The starting design is a minibinder of 83 residues, modelled against a DUF4595 domain-containing protein from Acinetobacter. Its second strand pairs with a strand near the target's N-terminus, while a long loop lies across the target's sheet.

Target: MIRLQITQNNDGGKTIYYRDEDYVAIRVAHFDYNEKLIKEELTEFNQKKEVLTSVIYAGDSQTVLGYRQYYYDQDNDKNEKVNFEDFKLIDGELRKVCKSTSQLIEEGNIRKLKCTWYNGNDEFLYYHVYEDEDAGGDVNSSLYHYDQNDQRIEYGSREVEIYCR

Starting design: RRLSRFEYRALYTPRFDDPDAPPELFPPDDDDLDVVYAFPNPNLPDVIRTTWVVDGELIADVTYRPVERLDDGFVRFARIPPA

Every structure here is computed, and so is every verdict on whether binding rises, falls or holds; nothing is measured. Each mutant is compared with the parent sequence, meaning the best design so far. Substitutions are always in the binder, and the target's residues are marked as such.

What do Arg15 to Met and Ala21 to Asp do in the long loop?

Prediction: The mutant outperforms the start in silico and becomes the parent sequence. Arg15 formed a salt bridge with target Glu41; Met15 instead packs against target Glu41, Ser54, Ile56, Tyr67 and Arg68, a patch that seems to suit a flexible, nonpolar chain. Asp21 adds a salt bridge to target Lys39. The pose also shifts, and neither substitution can take sole credit.

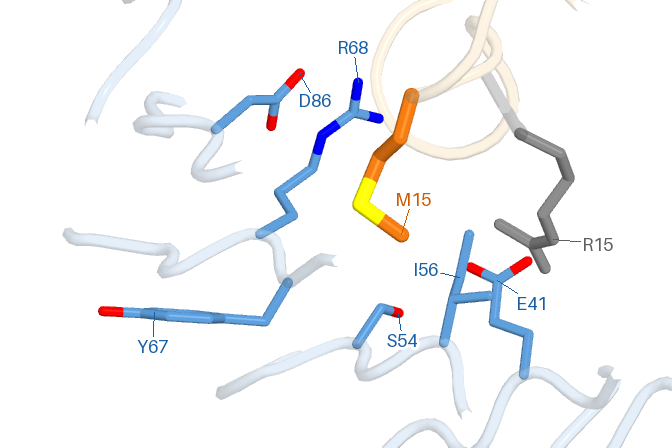
Arg15 to Met near target Glu41, Ile56 and Tyr67, with the old binder laid onto the new pose (old side chain gray, new one orange, target residues blue). These views use one predicted model apiece and draw its polar contacts as dashes; a bond that most other predictions lack is treated as absent in the text.

How does the binder respond to Pro19 to Gln with Gly73 to Tyr?

Prediction: The pair is predicted to be neutral, so the parent sequence stays. Position 19 loses a faint contact with target Arg165. In a shifted pose, Tyr73 reaches target His128, Tyr130 and Leu143, which Gly never engaged, yet the added packing brings no net benefit.

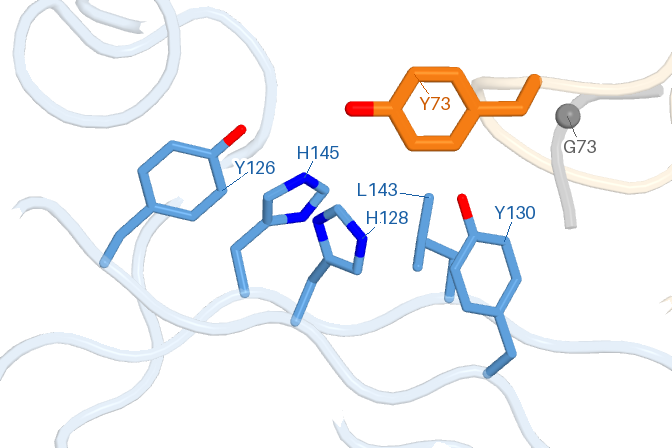
Gly73 to Tyr near target His128, Tyr130 and Leu143, with the old binder laid onto the new pose.

What about Thr50 to Tyr with Gly73 to Ile?

Prediction: This is a large predicted loss, with no reliable pose. Thr50, on the pairing strand, packed against target Gln5 and hydrogen-bonded to target Thr7. A bulky ring may crowd that spot, though the branched Ile73 could also disturb the binder's fourth strand.

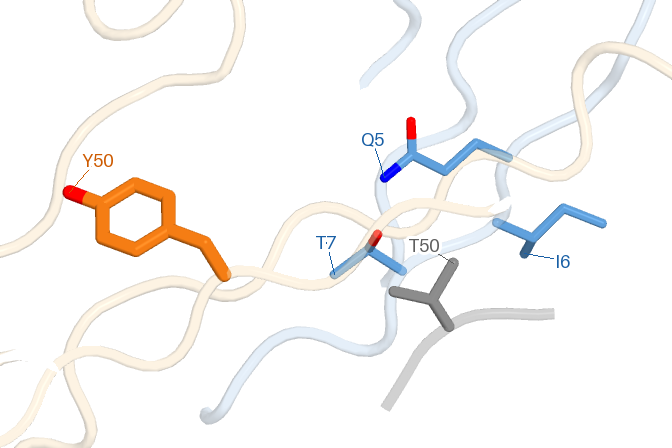
Thr50 to Tyr near target Gln5 and Thr7, with the mutant laid onto the earlier pose.

What happens with Asp17 to Thr and Pro19 to Gln?

Prediction: Predicted affinity is about the same, and neither is kept. Asp17 packed against target Glu161 and formed a salt bridge with target Arg165, while Thr17 and Gln19 make no lasting contact. That bridge appears dispensable, although new contacts elsewhere may compensate.

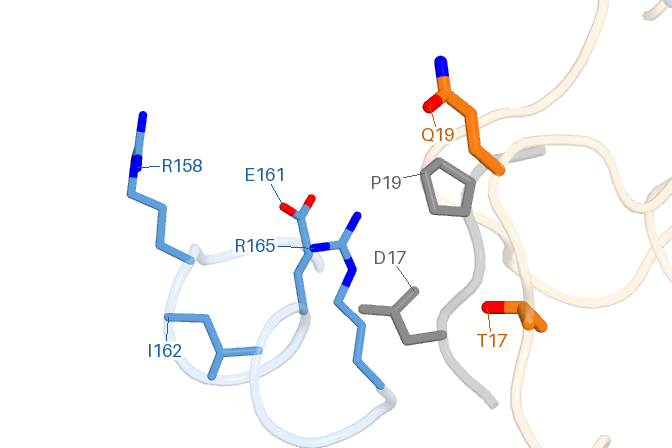
Asp17 to Thr and Pro19 to Gln near target Glu161 and Arg165.

How do Thr13 to Val and Met15 to Leu fare?

Prediction: The mutant underperforms in silico. Val13 keeps both the backbone hydrogen bond to target Arg68 and the packing on target Trp117. Leu15 picks up target Asp86 but loses target Glu41 and Ser54, suggesting that a shorter, branched chain covers this patch less well.

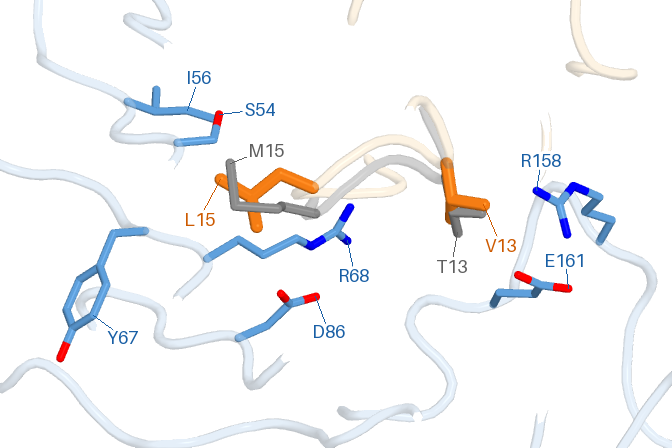
Met15 to Leu and Thr13 to Val near target Ser54, Ile56 and Arg68.

What follows from Asp17 to Trp, Pro22 to Val, Pro27 to Trp and Thr51 to Val?

Prediction: The set is predicted to be strongly deleterious, and its placement is uncertain. Pro22 rested on target Asn9, and Pro27 on target Arg19 and Tyr23, so replacing both may loosen a loop that was shaped to fit. Asp17's salt bridge also goes, while Thr51 bound target Ile6 through its backbone. No single cause is isolated.

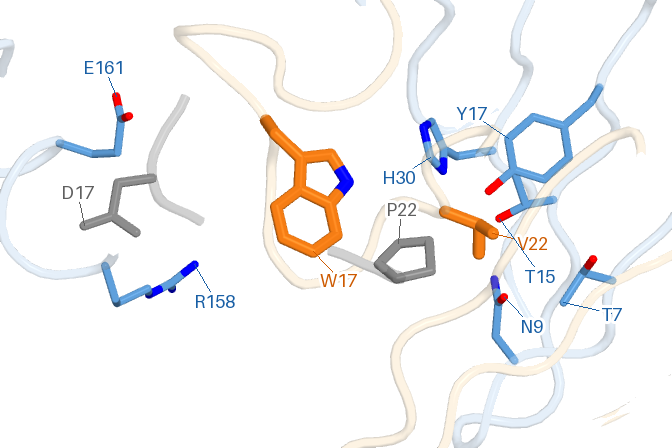
Asp17 to Trp and Pro22 to Val near target Asn9, Tyr17 and Glu161, with the mutant laid onto the earlier pose.

And Ser4 to His, Tyr12 to Ile, Thr50 to Asp and Asp71 to Ser?

Prediction: Computed binding holds steady, leaving the parent sequence in place. His4 gains hydrogen bonds to target Glu80 and Asp132, while positions 12 and 71 give up only marginal contacts. Asp50 hydrogen-bonds to target Gln5 as well as target Thr7, so another small polar residue seems to fit here.

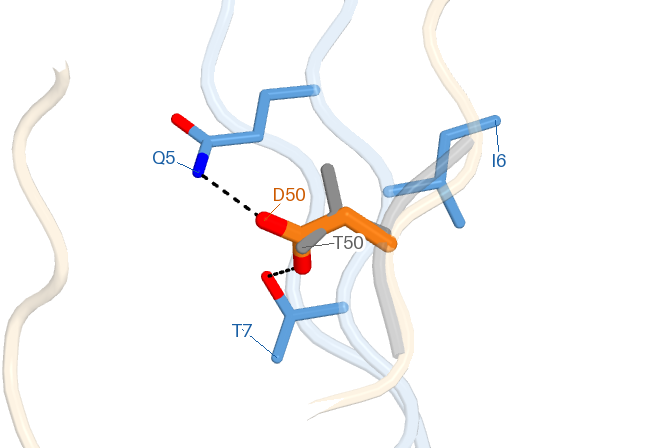
Thr50 to Asp beside target Gln5 and Thr7.

What is the effect of Ile48 to Val and Asp55 to Glu, at either end of the pairing strand?

Prediction: They are predicted to boost binding, and both join the parent sequence. Position 48 only grazes target Thr7, before and after. Glu55 packs against target Met1, which the shorter Asp merely brushed. That extra reach may help, as may binder Glu24 regaining its salt bridge with target Arg19.

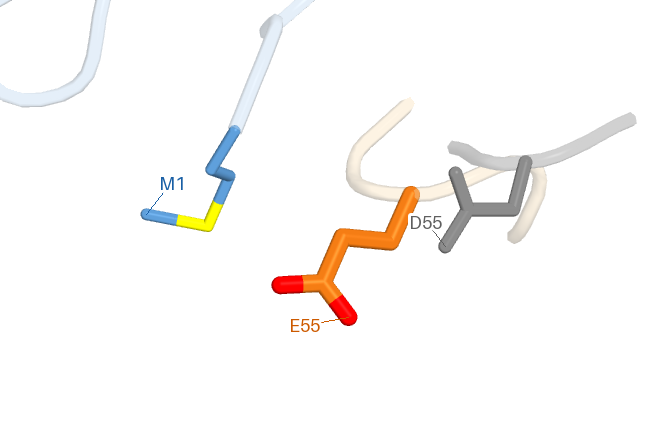
Asp55 to Glu beside target Met1.

Where do Leu11 to Met, Phe16 to Ile, Glu24 to Ser and Glu55 to Ile lead?

Prediction: Predicted affinity is far lower, and no dependable pose emerges. All four positions were engaged: Leu11 with target Val82, Phe16 with target Ile56, Leu65, Gly66 and Lys88, Glu24 with target Tyr17 and Arg19, and Glu55 with target Met1. Losing a broad ring and a salt bridge together is a plausible cause.

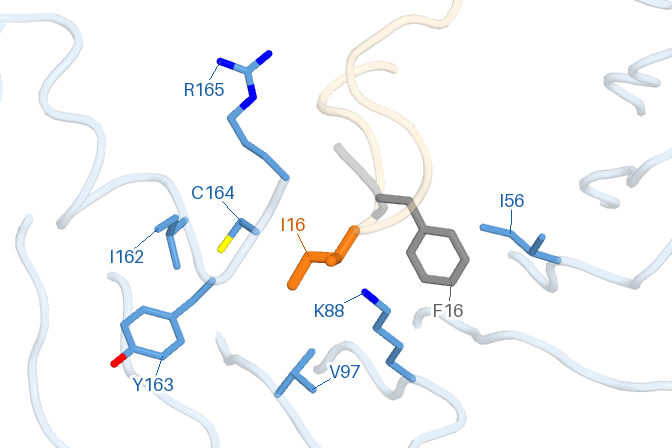
Phe16 to Ile near target Ile56 and Lys88.

What comes of Asp18 to Tyr, Asp21 to Met, Leu25 to Ala and Pro42 to Ala?

Prediction: The mutant underperforms badly in silico. Both aspartates formed salt bridges with target Lys39, and their uncharged replacements find no stable partner. Position 25 loses its backbone hydrogen bond to target Arg19, while position 42 stays out of contact. The pose shifts, perhaps because the loop has lost its anchors.

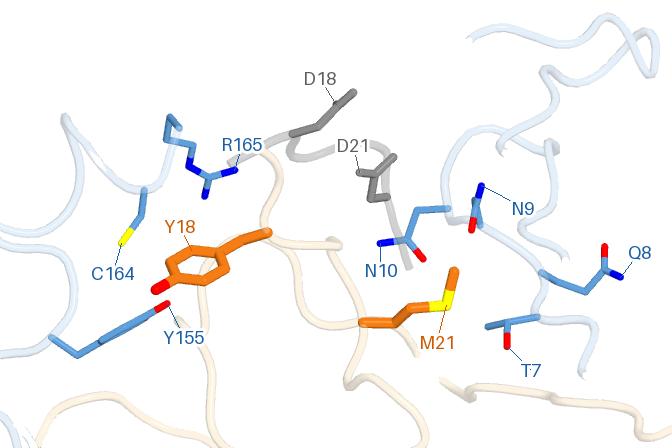
Asp18 to Tyr and Asp21 to Met near target Asn9, Asn10 and Arg165, with the old binder laid onto the new pose.

How do Arg9 to Tyr, Thr13 to Ser, Trp52 to Phe and Asp71 to Pro compare?

Prediction: This is a predicted gain, and all four are carried forward. Position 9, in the binder's helix, trades a hydrogen bond and packing with target Tyr130 for a light touch on target Tyr163. Ser13 retains the backbone bond to target Arg68, Phe52 keeps target Gln5 but releases target Tyr23, and Pro71 only skims target Leu143. These contacts do not explain the gain, though binder Tyr8 adds a hydrogen bond to the backbone of target Ala25.

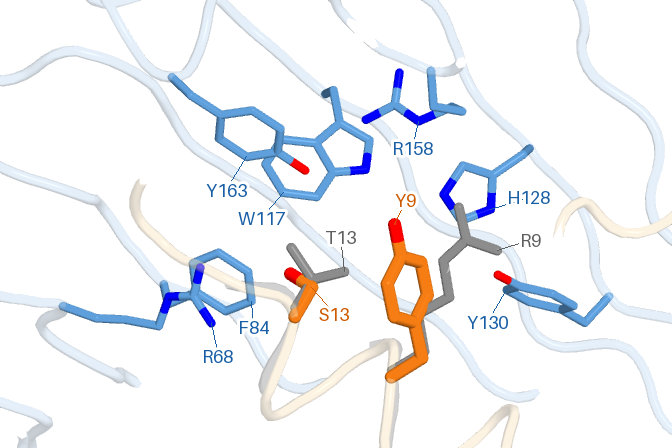
Thr13 to Ser and Arg9 to Tyr near target Arg68, Tyr130 and Tyr163.

What do Tyr8 to Arg and Val54 to Ser bring?

Prediction: They are predicted to diminish binding sharply. Tyr8 packed on target Val24 and hydrogen-bonded to target Arg19 and Ala25. Arg8 does none of this, possibly repelled by target Arg19. Ser54 also gives up Val's packing on target Met1.

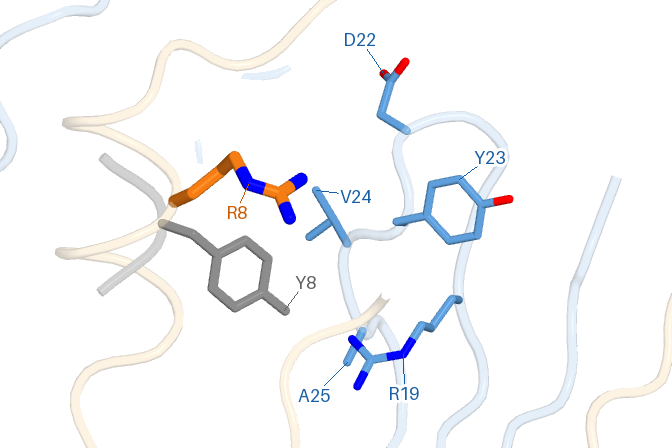
Tyr8 to Arg near target Arg19, Val24 and Ala25.

What of Phe6 to Glu, Tyr12 to Phe, Pro28 to Asp and Val53 to Leu?

Prediction: The set is neutral in silico and is not adopted. Phe12 still packs on target Val24 and Val51, so the hydroxyl seems unnecessary, and Leu53 preserves the pairing with target Leu4. Glu6 keeps target Tyr130 but loses target Ser141 and lies near the like-charged target Asp132. Asp28 drops only a faint contact.

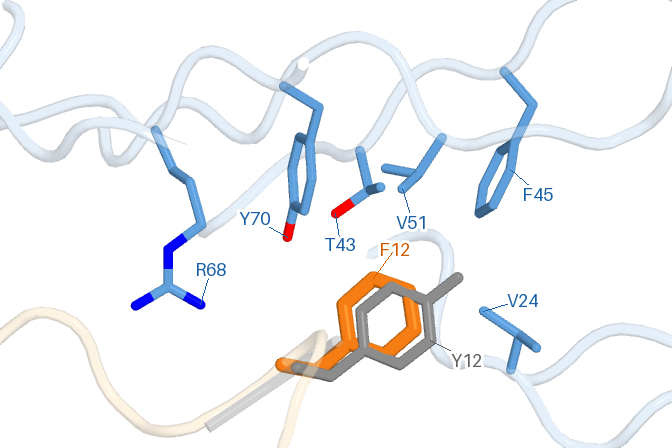
Tyr12 to Phe near target Val24 and Val51.

How does binding respond to Asp21 to Asn and Val54 to Leu?

Prediction: Little change is predicted, and the parent sequence stands. Asn21 leaves target His30 and Lys39 for target Asn9, perhaps tolerated because binder Asp18 remains to pair with that lysine. Leu54 packs on target Met1 as Val did.

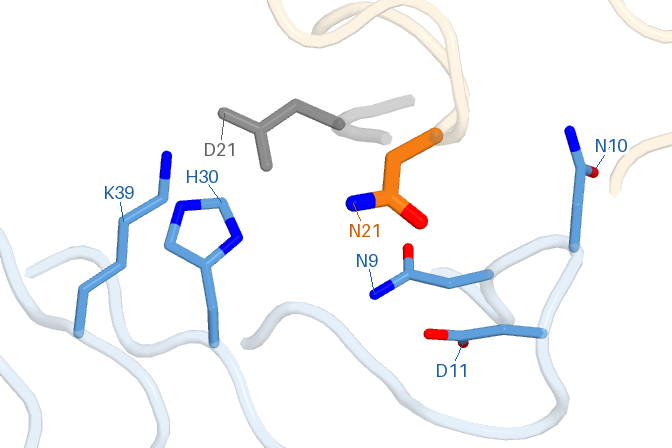
Asp21 to Asn near target Asn9, His30 and Lys39.

What results from Glu7 to Tyr, Tyr9 to Val, Phe16 to Tyr and Gly73 to Phe?

Prediction: A steep loss is predicted, with the binder's position left in doubt. Tyr7 cannot replace Glu7's salt bridge to target Arg111, and a hydroxyl may sit poorly where Phe16 met target Ile56 and Leu65. Positions 9 and 73 had little or no contact, but cannot be ruled out.

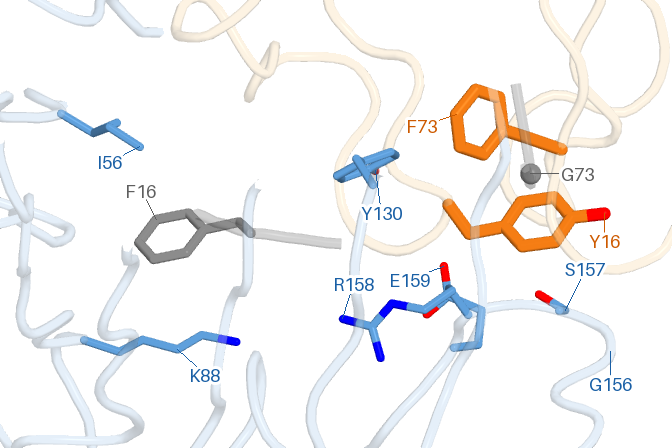
Phe16 to Tyr and Gly73 to Phe near target Ile56, Lys88 and Tyr130, with the mutant laid onto the earlier pose.

And Glu7 to Arg with Thr50 to Asn?

Prediction: Predicted affinity is much lower. Asn50 still packs on target Gln5 and adds a hydrogen bond to target Thr7, so suspicion falls on Arg7, whose reversed charge removes the salt bridge to target Arg111. The pose moves, and binder Tyr8 loses its bond to target Arg19.

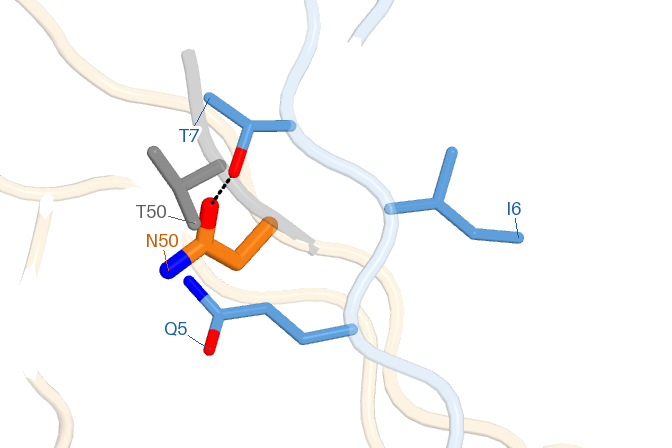
Thr50 to Asn beside target Gln5 and Thr7.

What happens with Glu7 to Gln and Met15 to Leu?

Prediction: The pair is predicted to be deleterious. Uncharged Gln7 gives up target Arg111 and only brushes target Glu80. Leu15 again misses target Glu41 and Ser54. Both losses echo earlier mutants, but their shares cannot be separated.

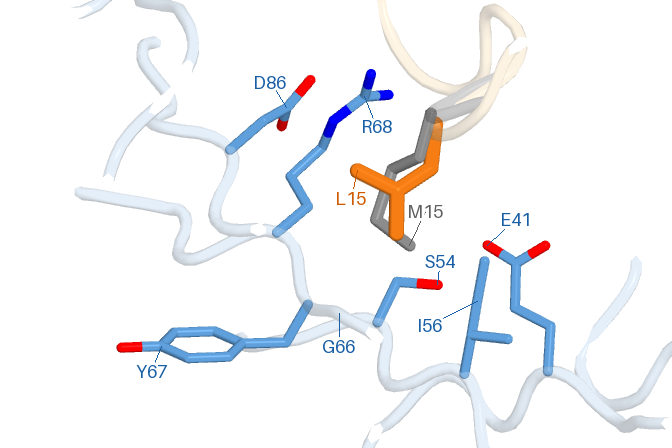
Met15 to Leu near target Glu41, Ser54 and Ile56.

How do Phe6 to Lys and Tyr12 to Asp fare in the helix?

Prediction: The mutant falls far short of the parent sequence in silico. Lys6 holds target Tyr130 but not target Ser141, much as the tolerated Glu6 did. Asp12 is the likelier cause, since a small charged group is ill suited to packing on target Val24 and Val51. It leaves both, the pose shifts, and binder Tyr8 loses its contacts.

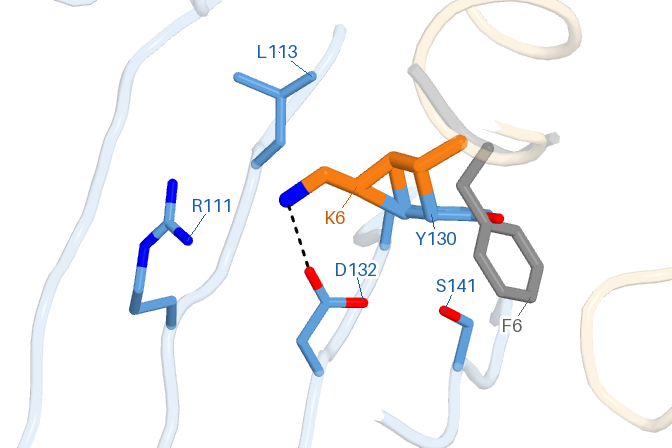
Phe6 to Lys near target Tyr130 and Ser141.

The best design overall combines Arg9 to Tyr, Thr13 to Ser, Arg15 to Met, Ala21 to Asp, Ile48 to Val, Trp52 to Phe, Asp55 to Glu and Asp71 to Pro. It far outperforms the start in silico, and its interface is modelled with confidence.

Best design: RRLSRFEYYALYSPMFDDPDDPPELFPPDDDDLDVVYAFPNPNLPDVVRTTFVVEGELIADVTYRPVERLPDGFVRFARIPPA

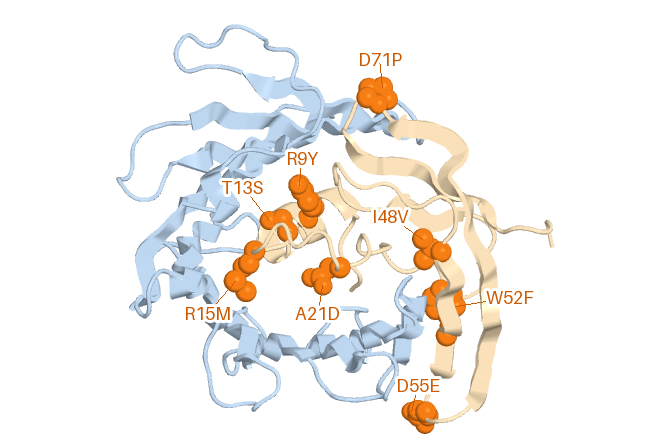
The final complex, with the target pale blue, the binder pale orange and side chains that differ from the start as orange spheres.

Although no substitution was tested alone, the predictions favor a binder that holds this target through three regions. Its strand pairs with target Ile2, Leu4, Ile6 and Gln8, with a small polar residue at position 50, a nonpolar one at 54 and Glu at 55. Its helix offers Glu7 to target Arg111, Tyr8 to target Arg19 and Val24, and a ring at 12 to target Val24 and Val51. Its loop sets Met15 and Phe16 against target Ile56, with acidic residues facing target Lys39 and Arg19.

The predictions argue against removing or reversing the charge at 7, placing Arg at 8 or Asp at 12, and swapping Met15 for Leu. More tentatively, they disfavor replacing Phe16, putting a bulky ring at 50, or removing both loop prolines at 22 and 27 or both aspartates at 18 and 21.